Side-chain replacements in a minibinder against a Ruminococcus DUF5711 family protein

The surface that the binder covers on this Ruminococcus DUF5711 family protein is built of strands and their connecting loops, with hydrophobic patches lying among charged side chains. All structures and binding effects described here are computational predictions, not experimental measurements.

Target sequence: KNKKLYKKIAAIAVVVAFGVGVYASRGVWVPKLEGILDRPHATIVNDGKKQSGNFPLTFDESSVNVIKQLSDGIVRVDDRNIAFYDESGNKISDNSHNFANPVVRTSGKRVLVYDNGGNSFRVLNKKGELLSKDIDQSILLAEIAPDSTVAVVTQTEKYAAVLTVYDSSGAEIYQWSSSRRILDINFDKDGSGCCISTFSSSGGALRSVIYYVTFDSTEEKMKSEQLETLAVAVQRNDNGDYWVVGDTCFYKLDSNGKILMQYEYPEELSDYALTDTTAAVAFDGIQRKTGTLAVFRSDSDGDKPDSVVYTQSGKPKKMTAENKKVILLGEDNIEAYDSAGNLLATAAVSSEYLDFVYLNDSVYFLGLHEINKIAFET

Starting binder: MKEEEAVKFLKSLGFPHFRPKFKDFDPEEFLDAVEDFLNNRDKYELIIAKILRKLHEKGKLKEFP

In silico complex, binder last:
């Protein structure tokens, strides 16, 4: 009854603590901000010019409405179809899926679509279907690696989680079973192993344990200490440490699964993005019209974020990361930051866009009735 | 969105194997989470975590290994 009030009071206190922290550290960030103002930076000038080709792509409203990037184009999935487009907006192929609850993953030039709670997954590229597989158990989660390896999580009577890995031909090459439930899977870059985020509820707390496995071994390569959070995303970074995004805390773990740093969130987590060099978490601006972005670098050994900056949007719609950059879609703008928190580019955009992908210095925005493209050089 | 539709949606995400009782959810908080999922289908692990956290806070989430 009064827990919502206490949460609001706690949120206000955290915002105040952030403000005090920002002010108290002004000797650090004020000189950094002055350095940004004194050096040249890339600014995207949006002159309203459309890209050549078929953009905007228009379509009827659909309850399933997903955009994903590929290395050479984009894919849109709606209630019935999986459509591949090149960067000019030419439709290359269109395939029906017949899934009740399609979930879309991409890697390189390939698309994984699986039926959440169903028994089927498919792998496609722009030329058509590469693999269609029906399995005996309901699919709870699936991921695809750059080499077309597919990891699928199911449940059996004996095990709360069974991770099965299939190669590109659909042959089973690995299985990992646990009494712990799985929340997330993240492949390493070559598809030879993955991080597994598990969780439990015991002793009055929700906890996570992170594993790393390779598909050529019967022994886990890493099992973390217990983390008092629900780890919604995990990724091994380029230093061999582990990024862990929890619902309440961010962690960096060493190669043995020991905590190197812990960052308790000041607000409820709004969005996150992970790469092998960079991790980012974003929070809604409760009383300001600006949000907060915290960025972590893989080459840092500090015990707090490498940067904390206010974003122009108070409520980020979507965030992604690529090549040490963080790109954030707000209510009516899009912003890009480097890993030190410097603003690299910003552009005004329609408030109707719900999602975006970034590919080759362009942003493709998804709305209810269109996909539109603009140049966005960061 | 009706409660029945939201319960069907949550079941499609695999929640029955975590043993939550869907009728014990605050309908407004649950429907907000489902609406967030429909608007952001690629990061629904966070939506799952929000639901689990709320159930845990209400004492409605049973213990499991």
């Amino acid at each position: 009854k009064n827990k919502k009030l206490y949460k609001k009071i706690a949120a206000i206190a955290v915002v105040v603590a952030f403000g005090v922290g920002v002010y108290a550290s002004r000797g650090v960030w004020v000189p950094k901000l002055e350095g940004i103002l004194d050096r040249p930076h890339a600014t995207i000038v949006n002159d309203g010019k459309k890209q050549s080709g078929n953009f905007p792509l228009t379509f009827d409203e659909s309850s399933v409405n997903v955009i994903k990037q590929l290395s050479d184009g984009i894919v849109r999935v709606d209630d019935r179809n999986i459509a591949f487009y090149d960067e000019s907006g030419n439709k290359i192929s269109d395939n029906s899926h017949n899934f009740a609850n399609p979930v879309v993953r991409t890697s390189g030039k390939r698309v994984l679509v699986y039926d959440n709670g169903g028994n089927s997954f498919r792998v496609l590229n722009k030329k058509g279907e590469l693999l269609s597989k029906d399995i005996d158990q309901s699919i709870l989660l699936a991921e695809i690696a750059p080499d077309s390896t597919v990891a699928v999580v199911t449940q059996t009577e004996k095990y709360a989680a069974v991770l099965t890995v299939y190669d590109s031909s659909g042959a089973e090459i690995y299985q990992w079973s646990s009494s712990r439930r799985i929340l997330d899977i993240n492949f390493d870059k070559d598809g030879s192993g993955c991080c597994i985020s598990t969780f439990s509820s015991s002793g009055g707390a929700l906890r996570s344990v992170i594993y790393y496995v390779t598909f050529d071994s019967t022994e886990e390569k890493m099992k973390s200490e217990q983390l008092e959070t629900l780890a919604v995303a995990v990724q091994r970074n380029d230093n061999g440490d582990y990024w862990v995004v929890g619902d309440t805390c961010f962690y960096k773990l060493d190669s043995n699964g020991k905590i190197l740093m812990q960052y308790e969130y000041p607000e409820e987590l709004s969005d996150y993005a992970l790469t092998d060099t960079t991790a980012a978490v974003a929070f809604d601006g409760i009383q300001r019209k600006t949000g907060t972005l915290a960025v972590f670098r893989s080459d840092s050994d500090g015990d707090k974020p490498d940067s904390v900056v206010y974003t122009q949007s108070g409520k980020p719609k979507k965030m992604t990361a690529e090549n040490k950059k963080v790109i954030l879609l707000g209510e009516d703008n899009i912003e890009a930051y480097d890993s030190a928190g410097n603003l690299l580019a910003t552009a005004a955009v329609s408030s109707e866009y719900l999602d975006f992908v970034y590919l080759n210095d362009s942003v493709y925005f998804l709305g209810l009735h269109e996909i539109n493209k603009i140049a966005f050089e960061t | 969105m009706k409660e029945e539709e939201a319960v069907k949606f949550l079941k499609s995400l695999g929640f029955p194997h975590f043993r939550p009782k869907f009728k014990d959810f605050d309908p407004e908080e649950f429907l907000d989470a489902v609406e967030d999922f429909l608007n952001n289908r690629d990061k629904y692990e966070l939506i799952i975590a929000k639901i689990l956290r709320k159930l845990h806070e209400k004492g409605k989430l049973k213990e499991f290994p």

The 65-residue binder makes contact mainly through its third helix and the flanking loops. Each candidate carries binder replacements made on the incumbent, the best design so far, and is compared with it.

The first candidate is p.Gly14Asp + p.Phe22Ser + p.Tyr44Trp + p.His56Val. Of the old residues, Tyr44 in helix 3 hydrogen-bonds to target Tyr114, and His56 to the backbone of target Gly204. Predicted binding is weaker. The pose shifts, Trp44 finds no stable partner, and Val56 only rests against target Leu206. Losing the tyrosine's hydrogen bond is a plausible cause.

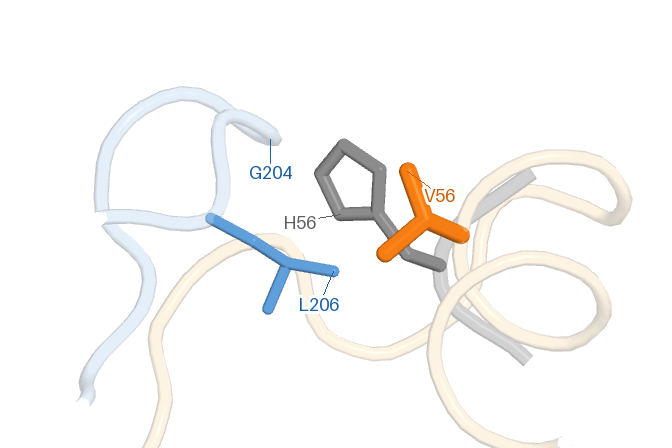
p.His56Val near target Gly204 and Leu206, with the old side chain gray, the new one orange and target residues blue. Throughout, dashed lines are the polar contacts of just the one model drawn; some don't hold up in repeat predictions, and the text doesn't count them.

In p.Glu29Arg + p.Glu45Met, Glu29 lies outside the interface in helix 2, whereas Glu45 in helix 3 forms a salt bridge with target Arg105. This candidate greatly underperforms in silico and cannot be placed reliably. Methionine offers no polar bonding comparable to glutamate's, but the distant charge reversal could also be responsible.

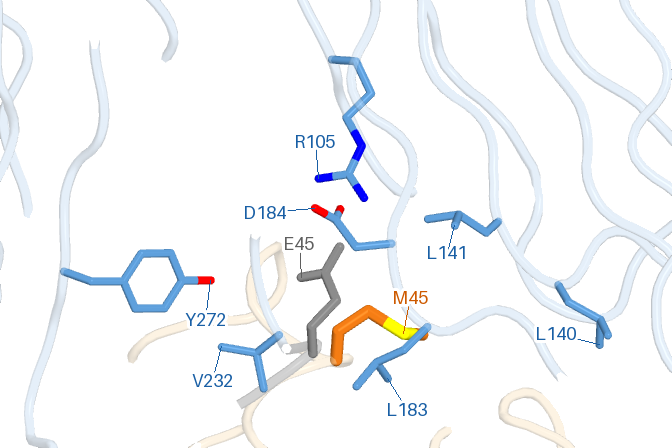
p.Glu45Met overlaid on the incumbent's pose, near target Arg105, Leu183 and Asp184.

The combination p.Glu29Arg + p.Pro65Ile also alters the terminal proline, which grazes target Arg181 and Phe199. Predicted affinity is much lower, with no dependable pose. Contacts explain little, although the recurrence of Arg29 suggests an effect on the binder's own fold or charge.

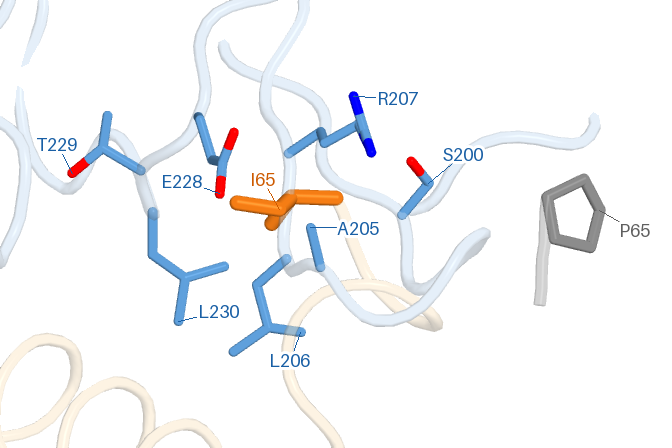
p.Pro65Ile overlaid on the incumbent's pose, near target Ser200, Leu206 and Leu230.

Among the residues changed by p.Ser12Ala + p.Glu57Leu + p.Leu61Asp + p.Phe64Ala, only Phe64 in the tail makes substantial contact, lying against target Arg181 and Phe199 and pairing backbones with Ser201. The candidate is far less likely to bind, by the model, and its placement is uncertain. Removing the ring may leave the tail unanchored.

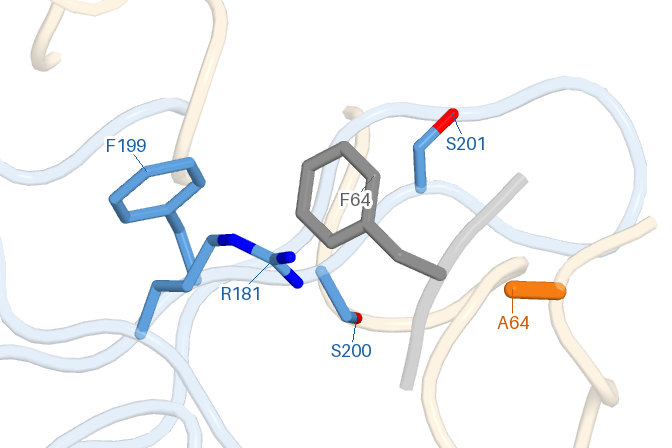
p.Phe64Ala overlaid on the incumbent's pose, near target Arg181, Phe199 and Ser201.

Next, p.Phe18Leu + p.Tyr44Trp + p.His56Tyr + p.Pro65Met revisits the hydrogen-bonding Tyr44 and His56, along with loop residues that skim target Arg181. It is inferior by the score. In a shifted pose, Tyr56 keeps the bond to target Gly204 and Met65 reaches Arg181. Trp44 again lacks steady contact, making it a likely contributor.

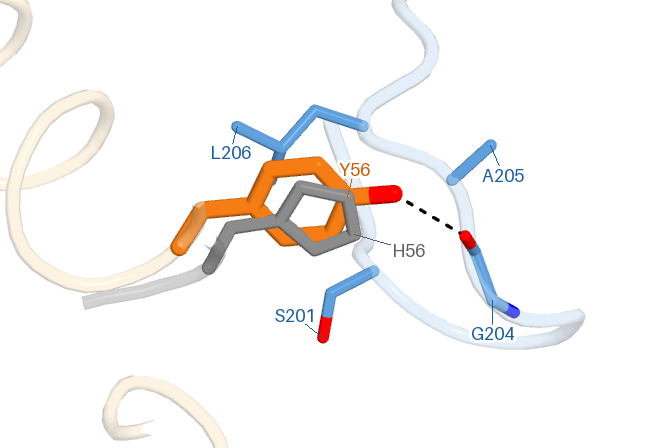
p.His56Tyr beside target Gly204, Ala205 and Leu206.

With p.Glu45Arg + p.Leu46Met + p.Ala49Trp + p.Glu63Gly, the old residues touch target Arg105, Tyr272, Leu230 and Gly203, respectively. Predicted binding is much weaker, and no credible complex emerges. Arg45 might repel target Arg105, and tryptophan may not fit the space alanine occupied.

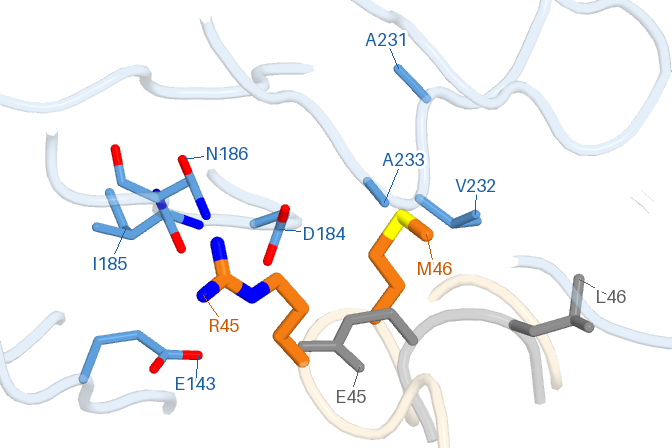
p.Glu45Arg and p.Leu46Met overlaid on the incumbent's pose, near target Glu143, Asp184 and Val232.

The candidate p.Glu29Leu + p.Lys43Asn + p.Lys50Glu + p.Lys54Arg alters loop residue Lys43, which forms a salt bridge with target Asp271 and hydrogen-bonds to the backbones of Tyr272 and Met319. It underperforms badly in silico, leaving the pose unresolved. Asparagine lacks lysine's charge and reach, though the change at Glu29 again confounds the comparison.

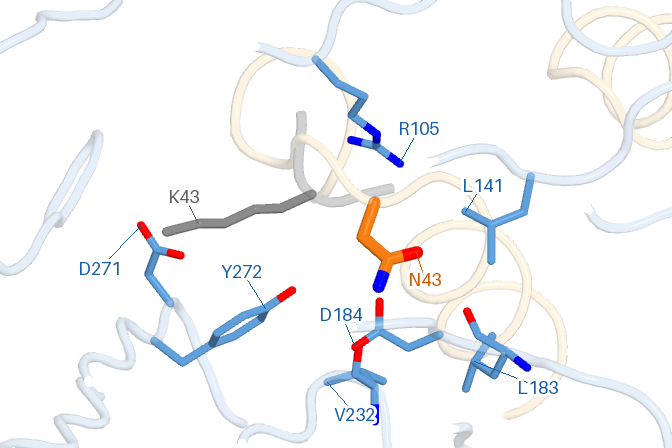
p.Lys43Asn overlaid on the incumbent's pose, near target Asp271 and Tyr272.

In p.Phe9Ile + p.His17Leu + p.Glu45Gln + p.His56Lys, Phe9 is outside the interface, His17 meets target Leu140, Gln155 and Arg181, and His56 bonds to target Gly204. Glu45 pairs with target Arg105 but also lies near the acidic Glu143 and Asp184. Predicted affinity is higher, and this candidate becomes the incumbent. Gln45 gives up the salt bridge and hydrogen-bonds to target Asp184, while Leu17 and Lys56 keep much of the old packing. Relief of charge repulsion is a reasonable explanation, although no replacement is tested alone.

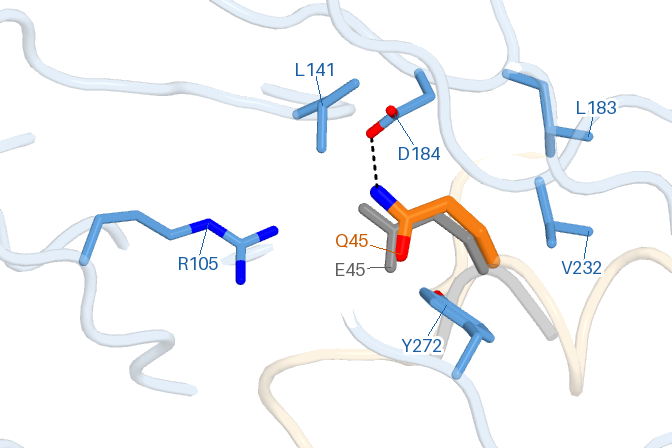
p.Glu45Gln among target Arg105, Leu183, Asp184 and Val232.

The set p.Pro16Ala + p.Leu46Phe + p.Leu52Gln + p.Phe64Met includes Leu52, which lies against target Phe199 and Leu230, and Phe64, which also meets Phe199. By the model, binding is far less likely. The binder adopts a different pose, with Phe46 against target Asn65, Leu354 and Leu368. Disrupted hydrophobic packing around target Phe199 probably contributes.

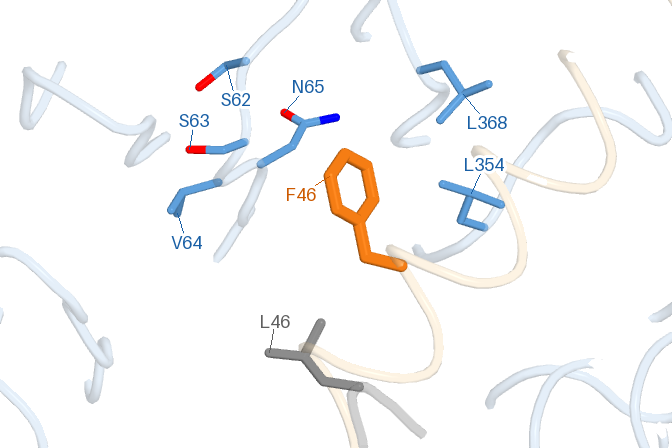
p.Leu46Phe near target Asn65, Leu354 and Leu368, with the old binder overlaid on the new pose.

For p.Ala33Glu + p.Lys62Leu, Ala33 in helix 2 has no steady partner, and Lys62 bonds through its backbone to target Ser201. The candidate outperforms the incumbent in silico and succeeds it. Leu62 keeps that bond, and Glu33 stays clear of the target. Elsewhere, binder Ser12 and Phe37 engage target Asn101, and binder Arg19 bonds to target Arg181, so the benefit appears indirect.

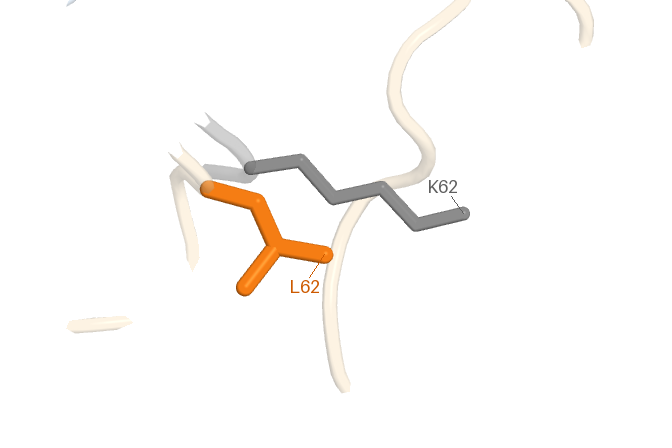
p.Lys62Leu, with no target residue close enough to be drawn.

The replacements p.Phe18Trp + p.Phe37Leu + p.Arg41Ala + p.Glu63Asp affect Phe18 on target Leu140, Phe37 and Arg41 at target Asn101, and Glu63 beside target Ser202 and Gly203. The result is markedly inferior by the score. Asp63 adds hydrogen bonds, but the other new residues lose contact, and binder Ser12 releases target Asn101 and Asn116. These losses seem to outweigh the tail's gains.

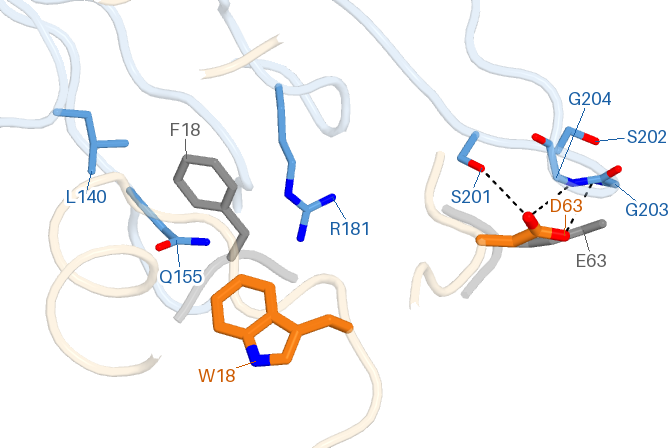
p.Glu63Asp and p.Phe18Trp, with target Leu140, Ser201, Gly203 and Gly204.

Neither residue changed in p.Pro16Arg + p.Asn40Tyr touches the target steadily. Predicted binding is weaker. The new side chains also find no partner, while binder Ser12 loses its bonds and binder Lys21 approaches the like-charged target Arg181. Removing proline may loosen the loop.

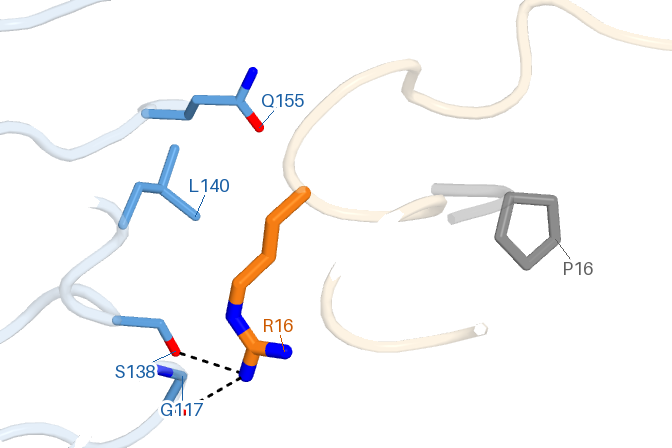
p.Pro16Arg near target Leu140 and Gln155, with the old binder overlaid on the new pose.

The pair p.Lys43Glu + p.Arg53Met replaces Lys43 and helix 3 residue Arg53, which form salt bridges with target Asp271 and Asp247, respectively. The candidate is much less likely to bind, by the model, and has no reliable pose. Glu43 would probably repel target Asp271, and neutral methionine cannot form a salt bridge.

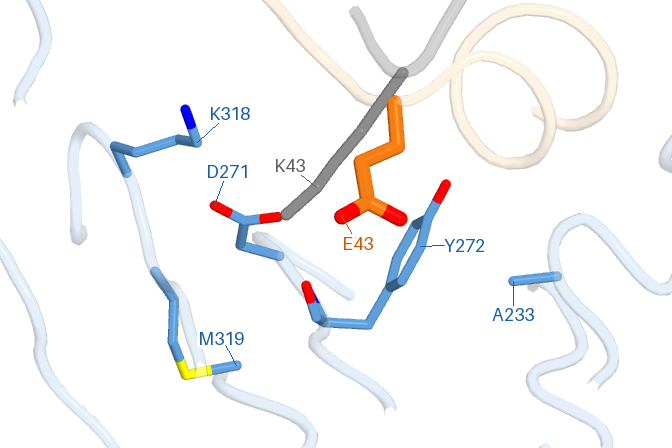
p.Lys43Glu overlaid on the incumbent's pose, near target Asp271, Tyr272 and Met319.

In p.Phe18Tyr + p.Tyr44Trp, Phe18 rests on target Leu140, and Tyr44 now hydrogen-bonds to target Tyr114, Asn116 and the Leu140 backbone. Predicted affinity is lower. Tyr18 preserves its packing, but Trp44 merely leans on target Leu141, and binder Ser12 loses its hydrogen bonds. As in the earlier Trp44 candidates, the bulkier ring without a hydroxyl seems unable to reproduce tyrosine's bonding.

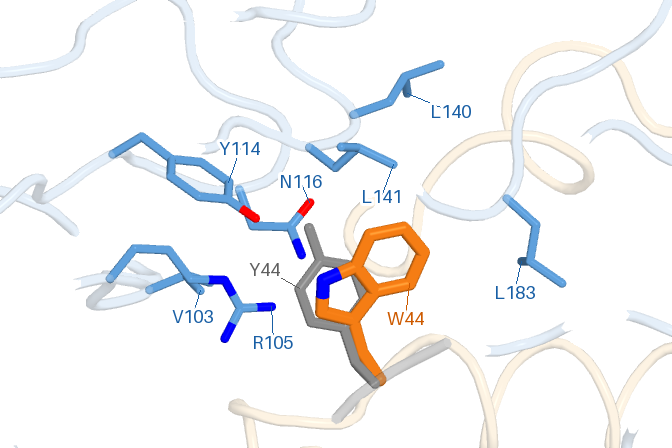
p.Tyr44Trp among target Tyr114, Asn116, Leu140 and Leu141.

The best design overall carries p.Phe9Ile + p.His17Leu + p.Ala33Glu + p.Glu45Gln + p.His56Lys + p.Lys62Leu. It far outperforms the starting binder in silico, and its interface is predicted with confidence.

Final binder: MKEEEAVKILKSLGFPLFRPKFKDFDPEEFLDEVEDFLNNRDKYQLIIAKILRKLKEKGKLLEFP

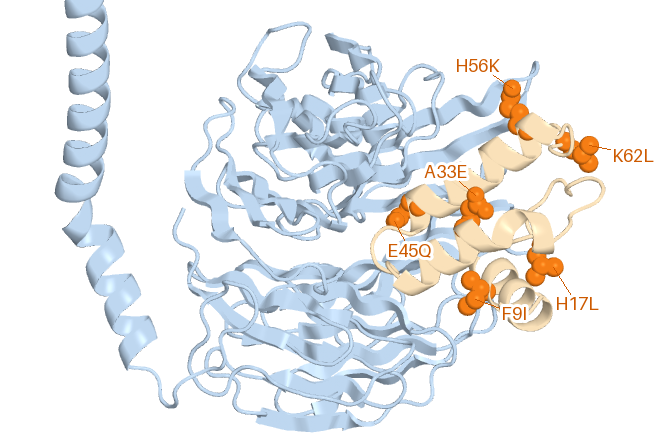
The final complex, with the target pale blue, the binder pale orange and side chains that differ from the start as orange spheres.

Although no replacement is isolated, the predictions favor basic residues at binder positions 43 and 53, opposite target Asp271 and Asp247, tyrosine at 44, and a neutral amide at 45 beside target Asp184. They favor hydrophobic Leu52 and Phe64 around target Phe199, a small residue at 49, and binder Ser12, Phe37 and Arg41 at target Asn101. They disfavor tryptophan at 44, losing the positive charge at 43, and removing the ring at 64. Binder Glu29 and Pro16 also seem best retained, despite making little or no contact.